# Fitting a nanobody to a bacterial DUF4258 protein

An isoleucine on one of the target's strands presents a nonpolar surface among glycines, threonines and arginines. It marks the site where a nanobody meets a bacterial DUF4258 domain-containing protein. All structures and effects on binding described here are computed estimates that no experiment has checked.

Target sequence: MREVPNQIISLVKDHQVLFSAKARHQLDTGIFDSDDLIHSVLYGQVVKKERDEERAFHYKYTIIGPARSGITIYSCGKIVNLLEKAYFIITFHETR

Starting nanobody: EVQLVESGGGLVQAGGSLRLSCVASGITKQRIHAAWYRQPPGNERDWVATIYGDFTFYADSVKGRFTVSRDNAKNTLYLQMNSLEPEDTATYYCWDTKNKIWGQGTLVTVSS

Modelled complex:
């Protein structure tokens, strides 16, 4: 099953998304904006689901999906619960 | 030099089916990573579907009705379009993701 979990879809649709410093820098300097990353998660597929080393019962998701242009993006993210729940995008890059 | 040639467009009644082909020439045995786009009359070019490796992705408006596939032996990308609607009327373009080139397009007209 390669579907993006409904909880992630809901967070992303509600604009509850955070970006790492690295991801933010790439957004500021690259060809993709935050809407492209959001699109890639909403219409993407899970490539890998792995346990978060730091937190039991928490997972990191590797997702491949299209930017709004159709160019595919490879991203890694996880659900976090800071002030409220959000989907935290750790890294991303255009597929080869 | 890679070139893309689309074919298979035409006039079809609503509810009908059509299969588009995109033949790539000049490819040196590379796997095709590609996408279909469409440009409705008087509108911007919209993304339709993408194939990357074993992954396929679809715009919401076509999901469940369109299927993208690839025949690597023939260097050909296909778009199977079922349950066609008048709003699917557009010029359909093939896009090679790696070489970043467009085909010339093939017109699909869906009549009610």
């Amino acid at each position: 099953m390669r579907e993006v979990p409904n909880q992630i879809i809901s967070l992303v649709k509600d604009h509850q998304v955070l970006f790492s410093a690295k991801a933010r820098h790439q957004l500021d300097t690259g060809i993709f904006d935050s809407d492209d990353l959001i699109h890639s998660v909403l219409y993407g597929q899970v490539v890998k689901k792995e346990r978060d080393e730091e937190r039991a019962f928490h997972y990191k998701y590797t997702i491949i999906g299209p930017a709004r242009s159709g160019i595919t993006i490879y991203s890694c993210g996880k659900i976090v619960n800071l002030l409220e729940k959000a989907y935290f995008i750790i890294t991303f890059h255009e597929t080869r | 030099e890679v070139q893309l040639v689309e074919s298979g467009g035409g006039l079809v009644q609503a509810g009908g089916s059509l299969r588009l082909s995109c033949v790539a020439s000049g490819i040196t045995k590379q796997r095709i990573h590609a996408a279909w786009y469409r440009q409705p009359p008087g509108n911007e070019r919209d993304w339709v579907a993408t194939i990357y490796g074993d992954f396929t992705f679809y715009a919401d408006s076509v999901k469940g009705r369109f299927t993208v596939s690839r025949d690597n032996a023939k260097n050909t990308l296909y778009l199977q379009m079922n349950s066609l609607e008048p709003e699917d009327t557009a010029t359909y373009y093939c896009w090679d993701t790696k070489n970043k080139i467009w085909g010339q397009g093939t017109l699909v007209t869906v009549s009610s």

Numbering runs sequentially along each chain, without an antibody scheme. That isoleucine, target I64, meets the binder's CDR2 residues Y52, F55 and F57. In the binder's framework, W47 rests against target H39, P66 and G70, while Y37 hydrogen-bonds to the backbone of target S69 and D60 to target Y43.

Every edit is in the binder, and each variant is compared with the parent sequence, the best design up to that point.

## CDR2 and the neighboring CDR1

Problem 1. What does T50->A/T56->G do in CDR2?

Solution. Predicted binding is much weaker. In the parent, T50 grazes target G70 and T72, and the T56 backbone hydrogen-bonds to target Q45. The variant cannot be placed reliably. Glycine can still make a backbone bond but may loosen the loop, while alanine lacks threonine's hydroxyl.

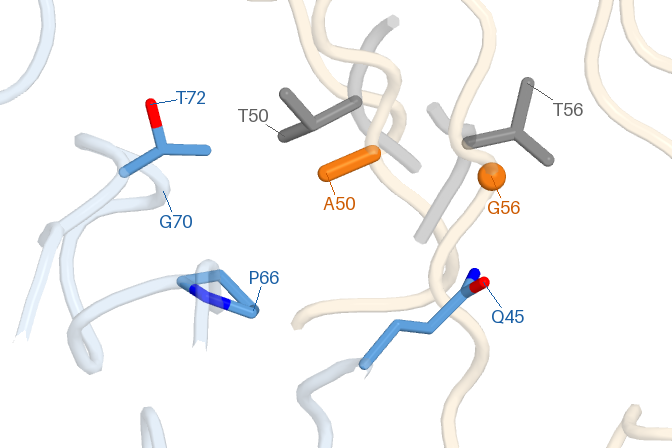
T50->A/T56->G near target Q45, P66, G70 and T72, with old side chains gray, new ones orange and target residues blue. In every panel, a dashed line is a polar contact in that particular model; only those that persist from model to model count as bonds in the text.

Problem 2. How does Y52->R/F57->W fare?

Solution. It comes out far behind in the prediction, with no dependable binding position. Y52 lies against target I64 and T95, and F57 covers target G44, Q45, I64, G65, P66 and T72. Charge beside the isoleucine or an oversized ring could each disturb this fit.

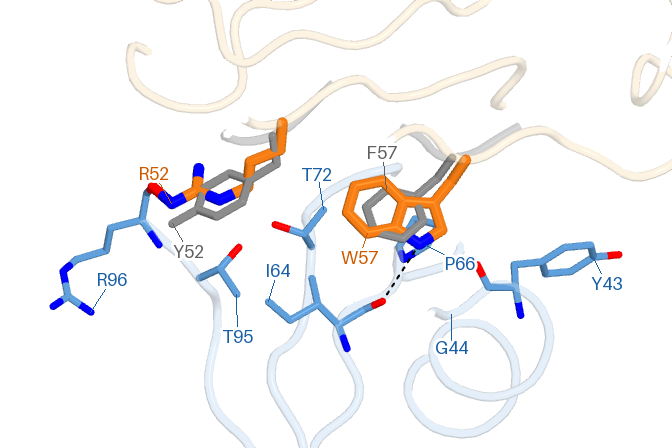
Y52->R/F57->W beside target G44, I64, P66, T95 and R96.

Problem 3. What follows from T50->S/Y52->F, which removes a methyl and a hydroxyl?

Solution. The calculation strongly disfavors it. Phenylalanine keeps a ring that could meet target I64 and T95, yet the complex becomes uncertain. The parent's contacts do not explain so large a loss.

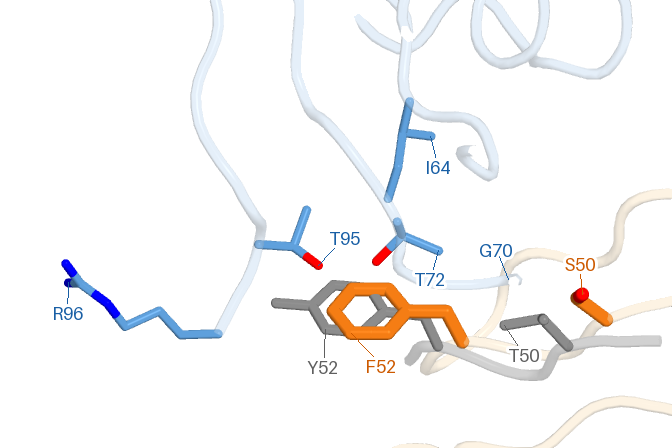
T50->S/Y52->F near target I64, G70, T72 and T95.

Problem 4. What is the effect of H33->Y in CDR1?

Solution. This variant is expected to be a weaker binder. H33 only brushes target R96, and the longer tyrosine yields no trustworthy arrangement. The larger ring may be hard to accommodate among the parent's surrounding residues.

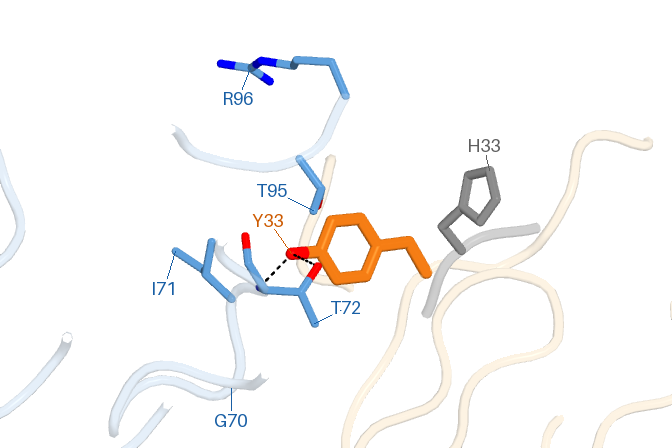
H33->Y near target G70, I71, T72 and R96.

Problem 5. How does T50->S/F57->W compare with the parent?

Solution. It is far inferior by the score, and its placement is unresolved. Serine trims a residue close to target G70, while tryptophan enlarges the ring lying over target G44, G65 and P66. Both edits have appeared only in pairs, so their effects cannot be separated.

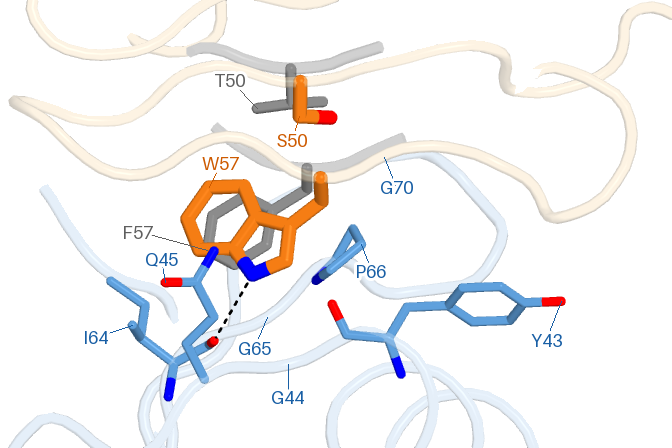
T50->S/F57->W beside target G44, I64, G65, P66 and G70.

Problem 6. What happens with T50->A/Y52->E?

Solution. Predicted binding weakens sharply, and no reliable complex emerges. Glutamate might seem a partner for nearby target R96, but it replaces the ring covering target I64 and T95. Burying a charge there is probably costly, though the alanine may also contribute.

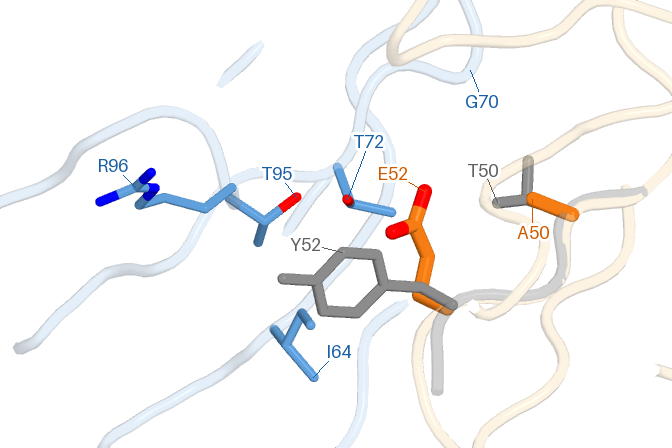
T50->A/Y52->E laid onto the parent's pose, near target I64, G70, T72, T95 and R96.

Problem 7. Where does the CDR2 pair F55->P/Y58->W stand?

Solution. It falls far behind in the prediction. F55 contacts target R2, Q45, V47 and I64, whereas Y58 just skims target Y43. The variant has no well-defined pose. Proline may distort the turn next to T56 and its backbone bond, but the added bulk at 58 cannot be excluded.

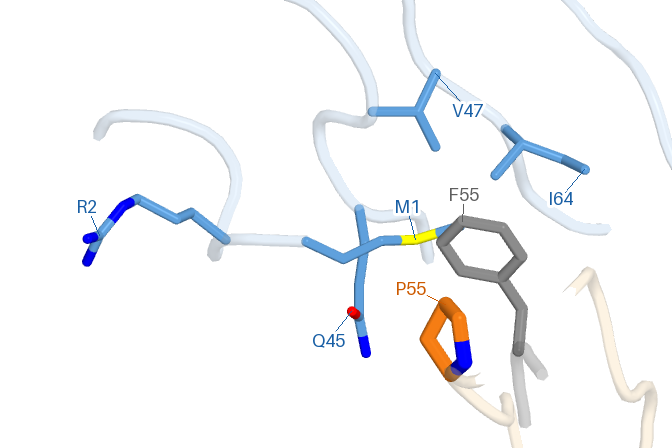
F55->P near target R2, Q45, V47 and I64.

## Across the three binding loops

Problem 8. What does Q30->G do in CDR1?

Solution. Predicted binding is essentially unchanged, and the starting design remains the parent. Neither residue keeps steady contact with the target, which probably explains the tolerance. Elsewhere, binder Y52 picks up target T72 and binder F55 loses touch with target Q45.

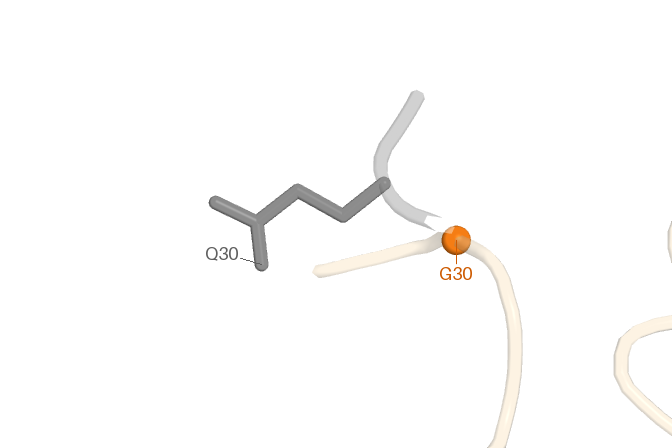
Q30->G, with no target residue close enough to be drawn.

Problem 9. How does T50->Y/Y52->L, which relocates a tyrosine within CDR2, perform?

Solution. The calculation heavily disfavors it and settles on no clear pose. A large ring at 50 may crowd target G70 and T72, while leucine may not reproduce the flat contact of Y52 with target I64 and T95.

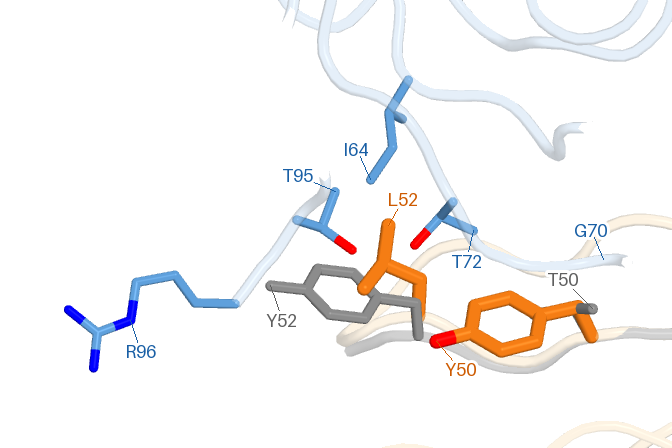
T50->Y/Y52->L laid onto the parent's pose, near target I64, G70, T72 and T95.

Problem 10. What comes of replacing two rings through Y52->Q/F57->I?

Solution. A much weaker binder is expected, with an uncertain position on the target. Both original rings touch target I64. Polar glutamine and branched isoleucine plausibly cover that area less well, although their shares of the loss are unknown.

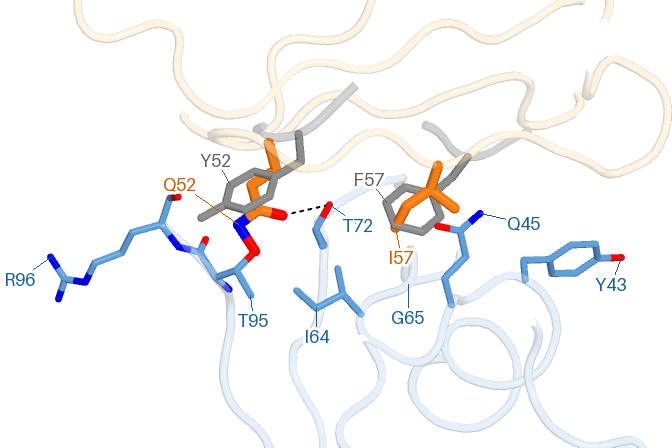
Y52->Q/F57->I near target Q45, I64, G65, T72 and T95.

Problem 11. What is the result of T50->A/F57->L?

Solution. By the score it is greatly inferior, and it finds no convincing fit. Leucine stays hydrophobic but lacks the flat face that F57 lays over target G44, G65 and P66. Shape may therefore matter here, though the loss of threonine near target G70 clouds that inference.

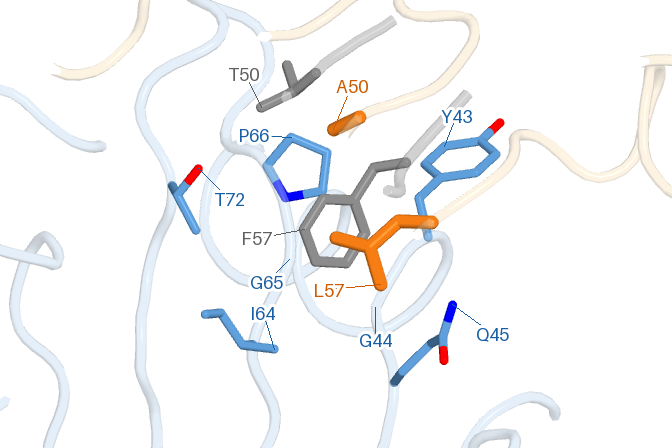
T50->A/F57->L beside target G44, I64, G65, P66 and T72.

Problem 12. How does H33->Y/T97->H, spanning CDR1 and CDR3, fare?

Solution. Predicted binding is stronger, and this variant becomes the parent sequence. Where H33 only brushed target R96, Y33 hydrogen-bonds to both the backbone and side chain of target T72. T97 had no lasting contact, but H97 rests against target I71. In this complex, binder T50 and Y52 also hydrogen-bond to the backbones of target G70 and R96, respectively.

Because H33->Y alone was disfavored, H97 may help hold the orientation that Y33 needs. T97->H is never tried alone, so cooperation remains an inference.

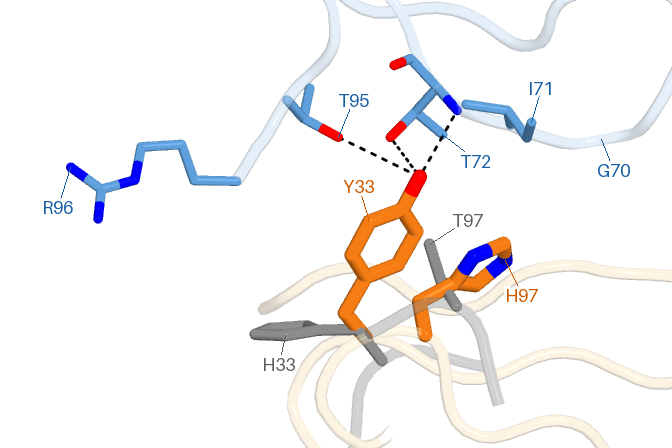
H33->Y/T97->H beside target G70, I71, T72 and R96.

## The CDR2 side chains around target I64

Problem 13. With Y33 and H97 in place, what does F55->R do?

Solution. Predicted binding is far weaker, and the pose becomes unreliable. F55 touches target R2, Q45, V47 and I64. Arginine would bring positive charge toward R2 and a polar tip toward the valine and isoleucine, both likely mismatches.

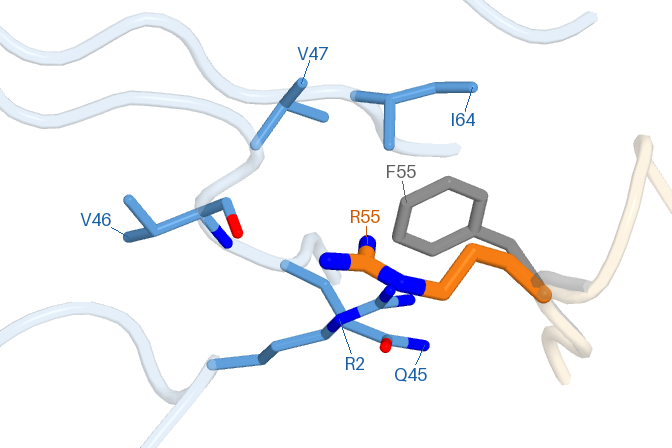
F55->R laid onto the parent's pose, near target R2, Q45, V47 and I64.

Problem 14. What is the effect of adding a hydroxyl through F57->Y?

Solution. The variant is strongly disfavored by the calculation and cannot be positioned with confidence. F57 sits closely against target G44, Q45, I64, G65, P66 and T72. This single edit suggests that the spot lacks room or a bonding partner for an extra oxygen.

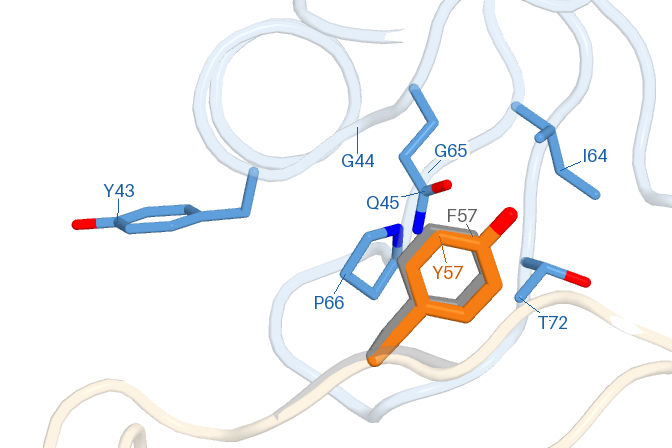
F57->Y laid onto the parent's pose, near target G44, I64, G65, P66 and T72.

Problem 15. How does T50->W/Y52->R compare?

Solution. It trails far behind in the prediction, without a credible pose. The edits remove the residues that hydrogen-bond to the backbones of target G70 and R96. Tryptophan may also be too bulky, and arginine may be repelled by target R96.

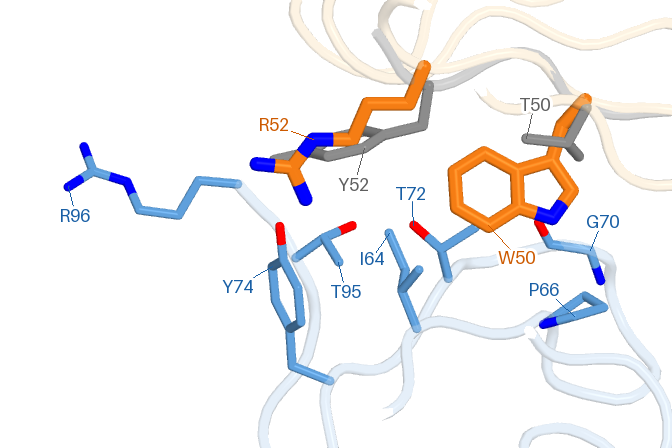
T50->W/Y52->R laid onto the parent's pose, near target I64, G70, T72, T95 and R96.

Problem 16. What happens with Y52->I/F55->Y?

Solution. It is expected to bind much more weakly, and its placement is doubtful. Isoleucine cannot supply the side-chain hydrogen bond to the backbone of target R96. Tyrosine at 55 adds length and polarity near target V47 and I64. Either edit could be responsible.

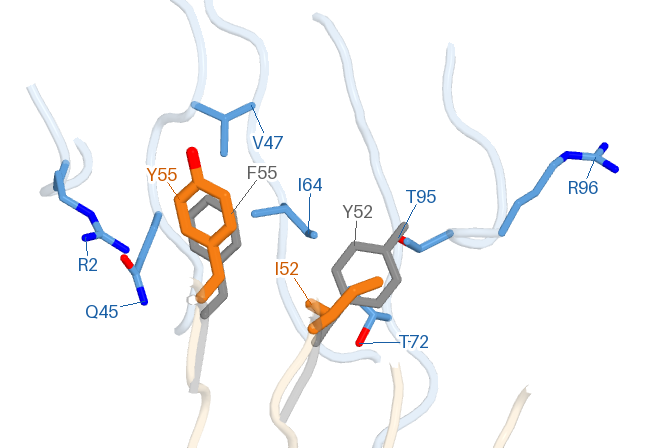
Y52->I/F55->Y near target R2, V47, I64, T95 and R96.

Problem 17. What does Y52->L do by itself?

Solution. It is inferior by the score, and no firm pose is found. Leucine offers a nonpolar surface for target I64, but neither the ring that also meets target T95 nor a hydroxyl for the backbone of target R96. Hydrophobicity alone appears insufficient at 52.

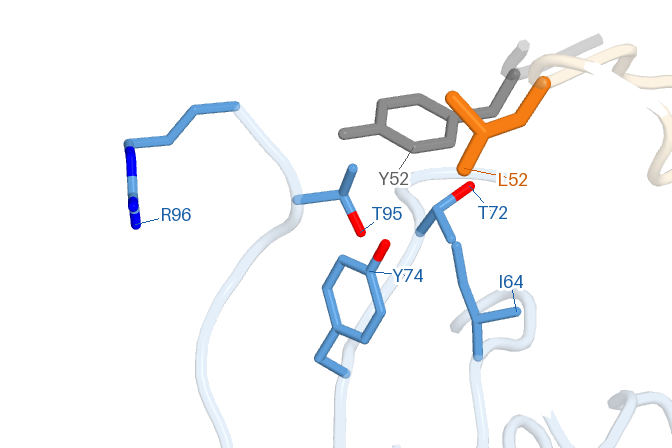
Y52->L near target I64, T72, T95 and R96.

Problem 18. How does F57->P perform?

Solution. Predicted binding drops steeply, leaving the complex ill-defined. Proline is too small to cover the surface from target G44 to P66 as phenylalanine does. It may also bend the backbone beside the bond between binder T56 and target Q45.

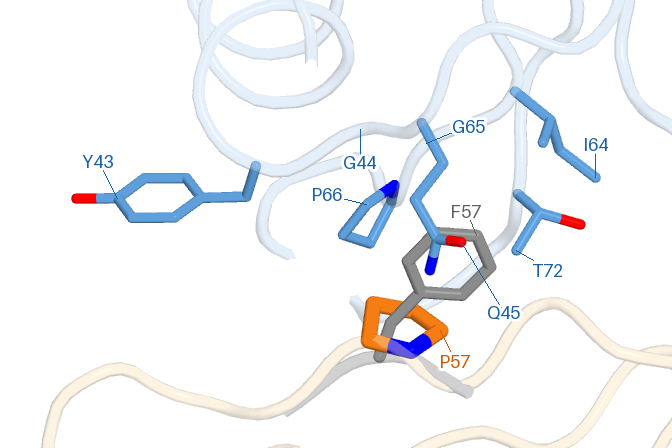
F57->P laid onto the parent's pose, near target G44, Q45, I64, G65 and P66.

Problem 19. What is the result of F55->L?

Solution. It comes out far ahead in the prediction and is carried forward. L55 keeps contact with target R2 and I64 but gives up target Q45 and V47, so broader contact cannot explain the gain. Binder D54 forms a salt bridge with target R2 in this complex. A compact nonpolar side chain may let the loop settle better, without arginine's charge, tyrosine's bulk or proline's backbone constraint.

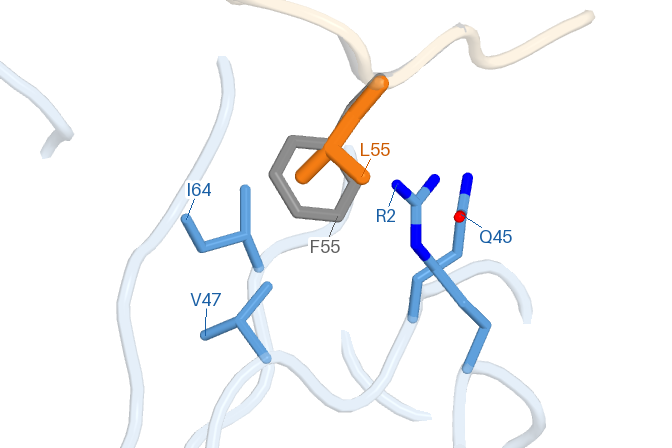
F55->L beside target R2, Q45, V47 and I64.

## The whole interface

The best design overall carries H33->Y/F55->L/T97->H. Its predicted binding is much stronger than that of the starting nanobody, and the modeled interface is moderately confident.

Final sequence: EVQLVESGGGLVQAGGSLRLSCVASGITKQRIYAAWYRQPPGNERDWVATIYGDLTFYADSVKGRFTVSRDNAKNTLYLQMNSLEPEDTATYYCWDHKNKIWGQGTLVTVSS

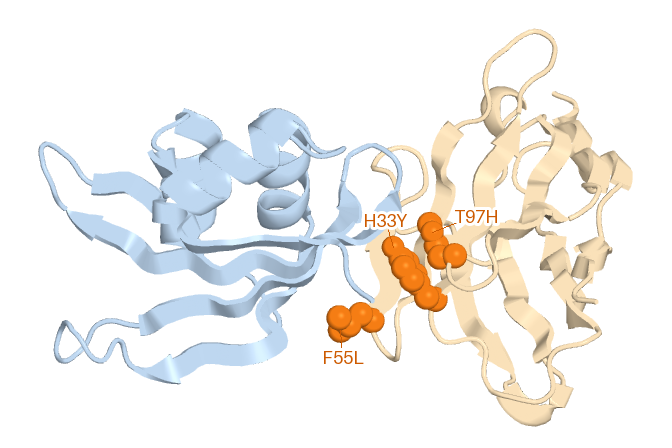
The whole final complex, with the target pale blue, the binder pale orange and side chains that differ from the start as orange spheres.

The predictions favor three distinct binder side chains around target I64: an unmodified phenylalanine at 57 over target G44, G65 and P66, a tyrosine at 52 extending to target T95, and a compact leucine at 55 beside target R2. They also favor Y33 together with H97, providing hydrogen bonds to target T72 and a ring against target I71.

Supporting contacts come from binder T50 at the backbone of target G70, the binder's T56 backbone at target Q45, and binder D54 at target R2. The framework's Y37, W47 and D60 engage target S69, P66 and Y43, respectively. None of these supporting residues is edited alone, so their individual importance is unknown, although every variant that changes T50 is disfavored.

The calculations argue against arginine at 55, leucine at 52, an added hydroxyl or a proline at 57, and Y33 without H97. More tentatively, since the evidence comes from paired edits, they discourage charge at 52, changes of size at 50 or 57, and glycine or proline within this part of CDR2.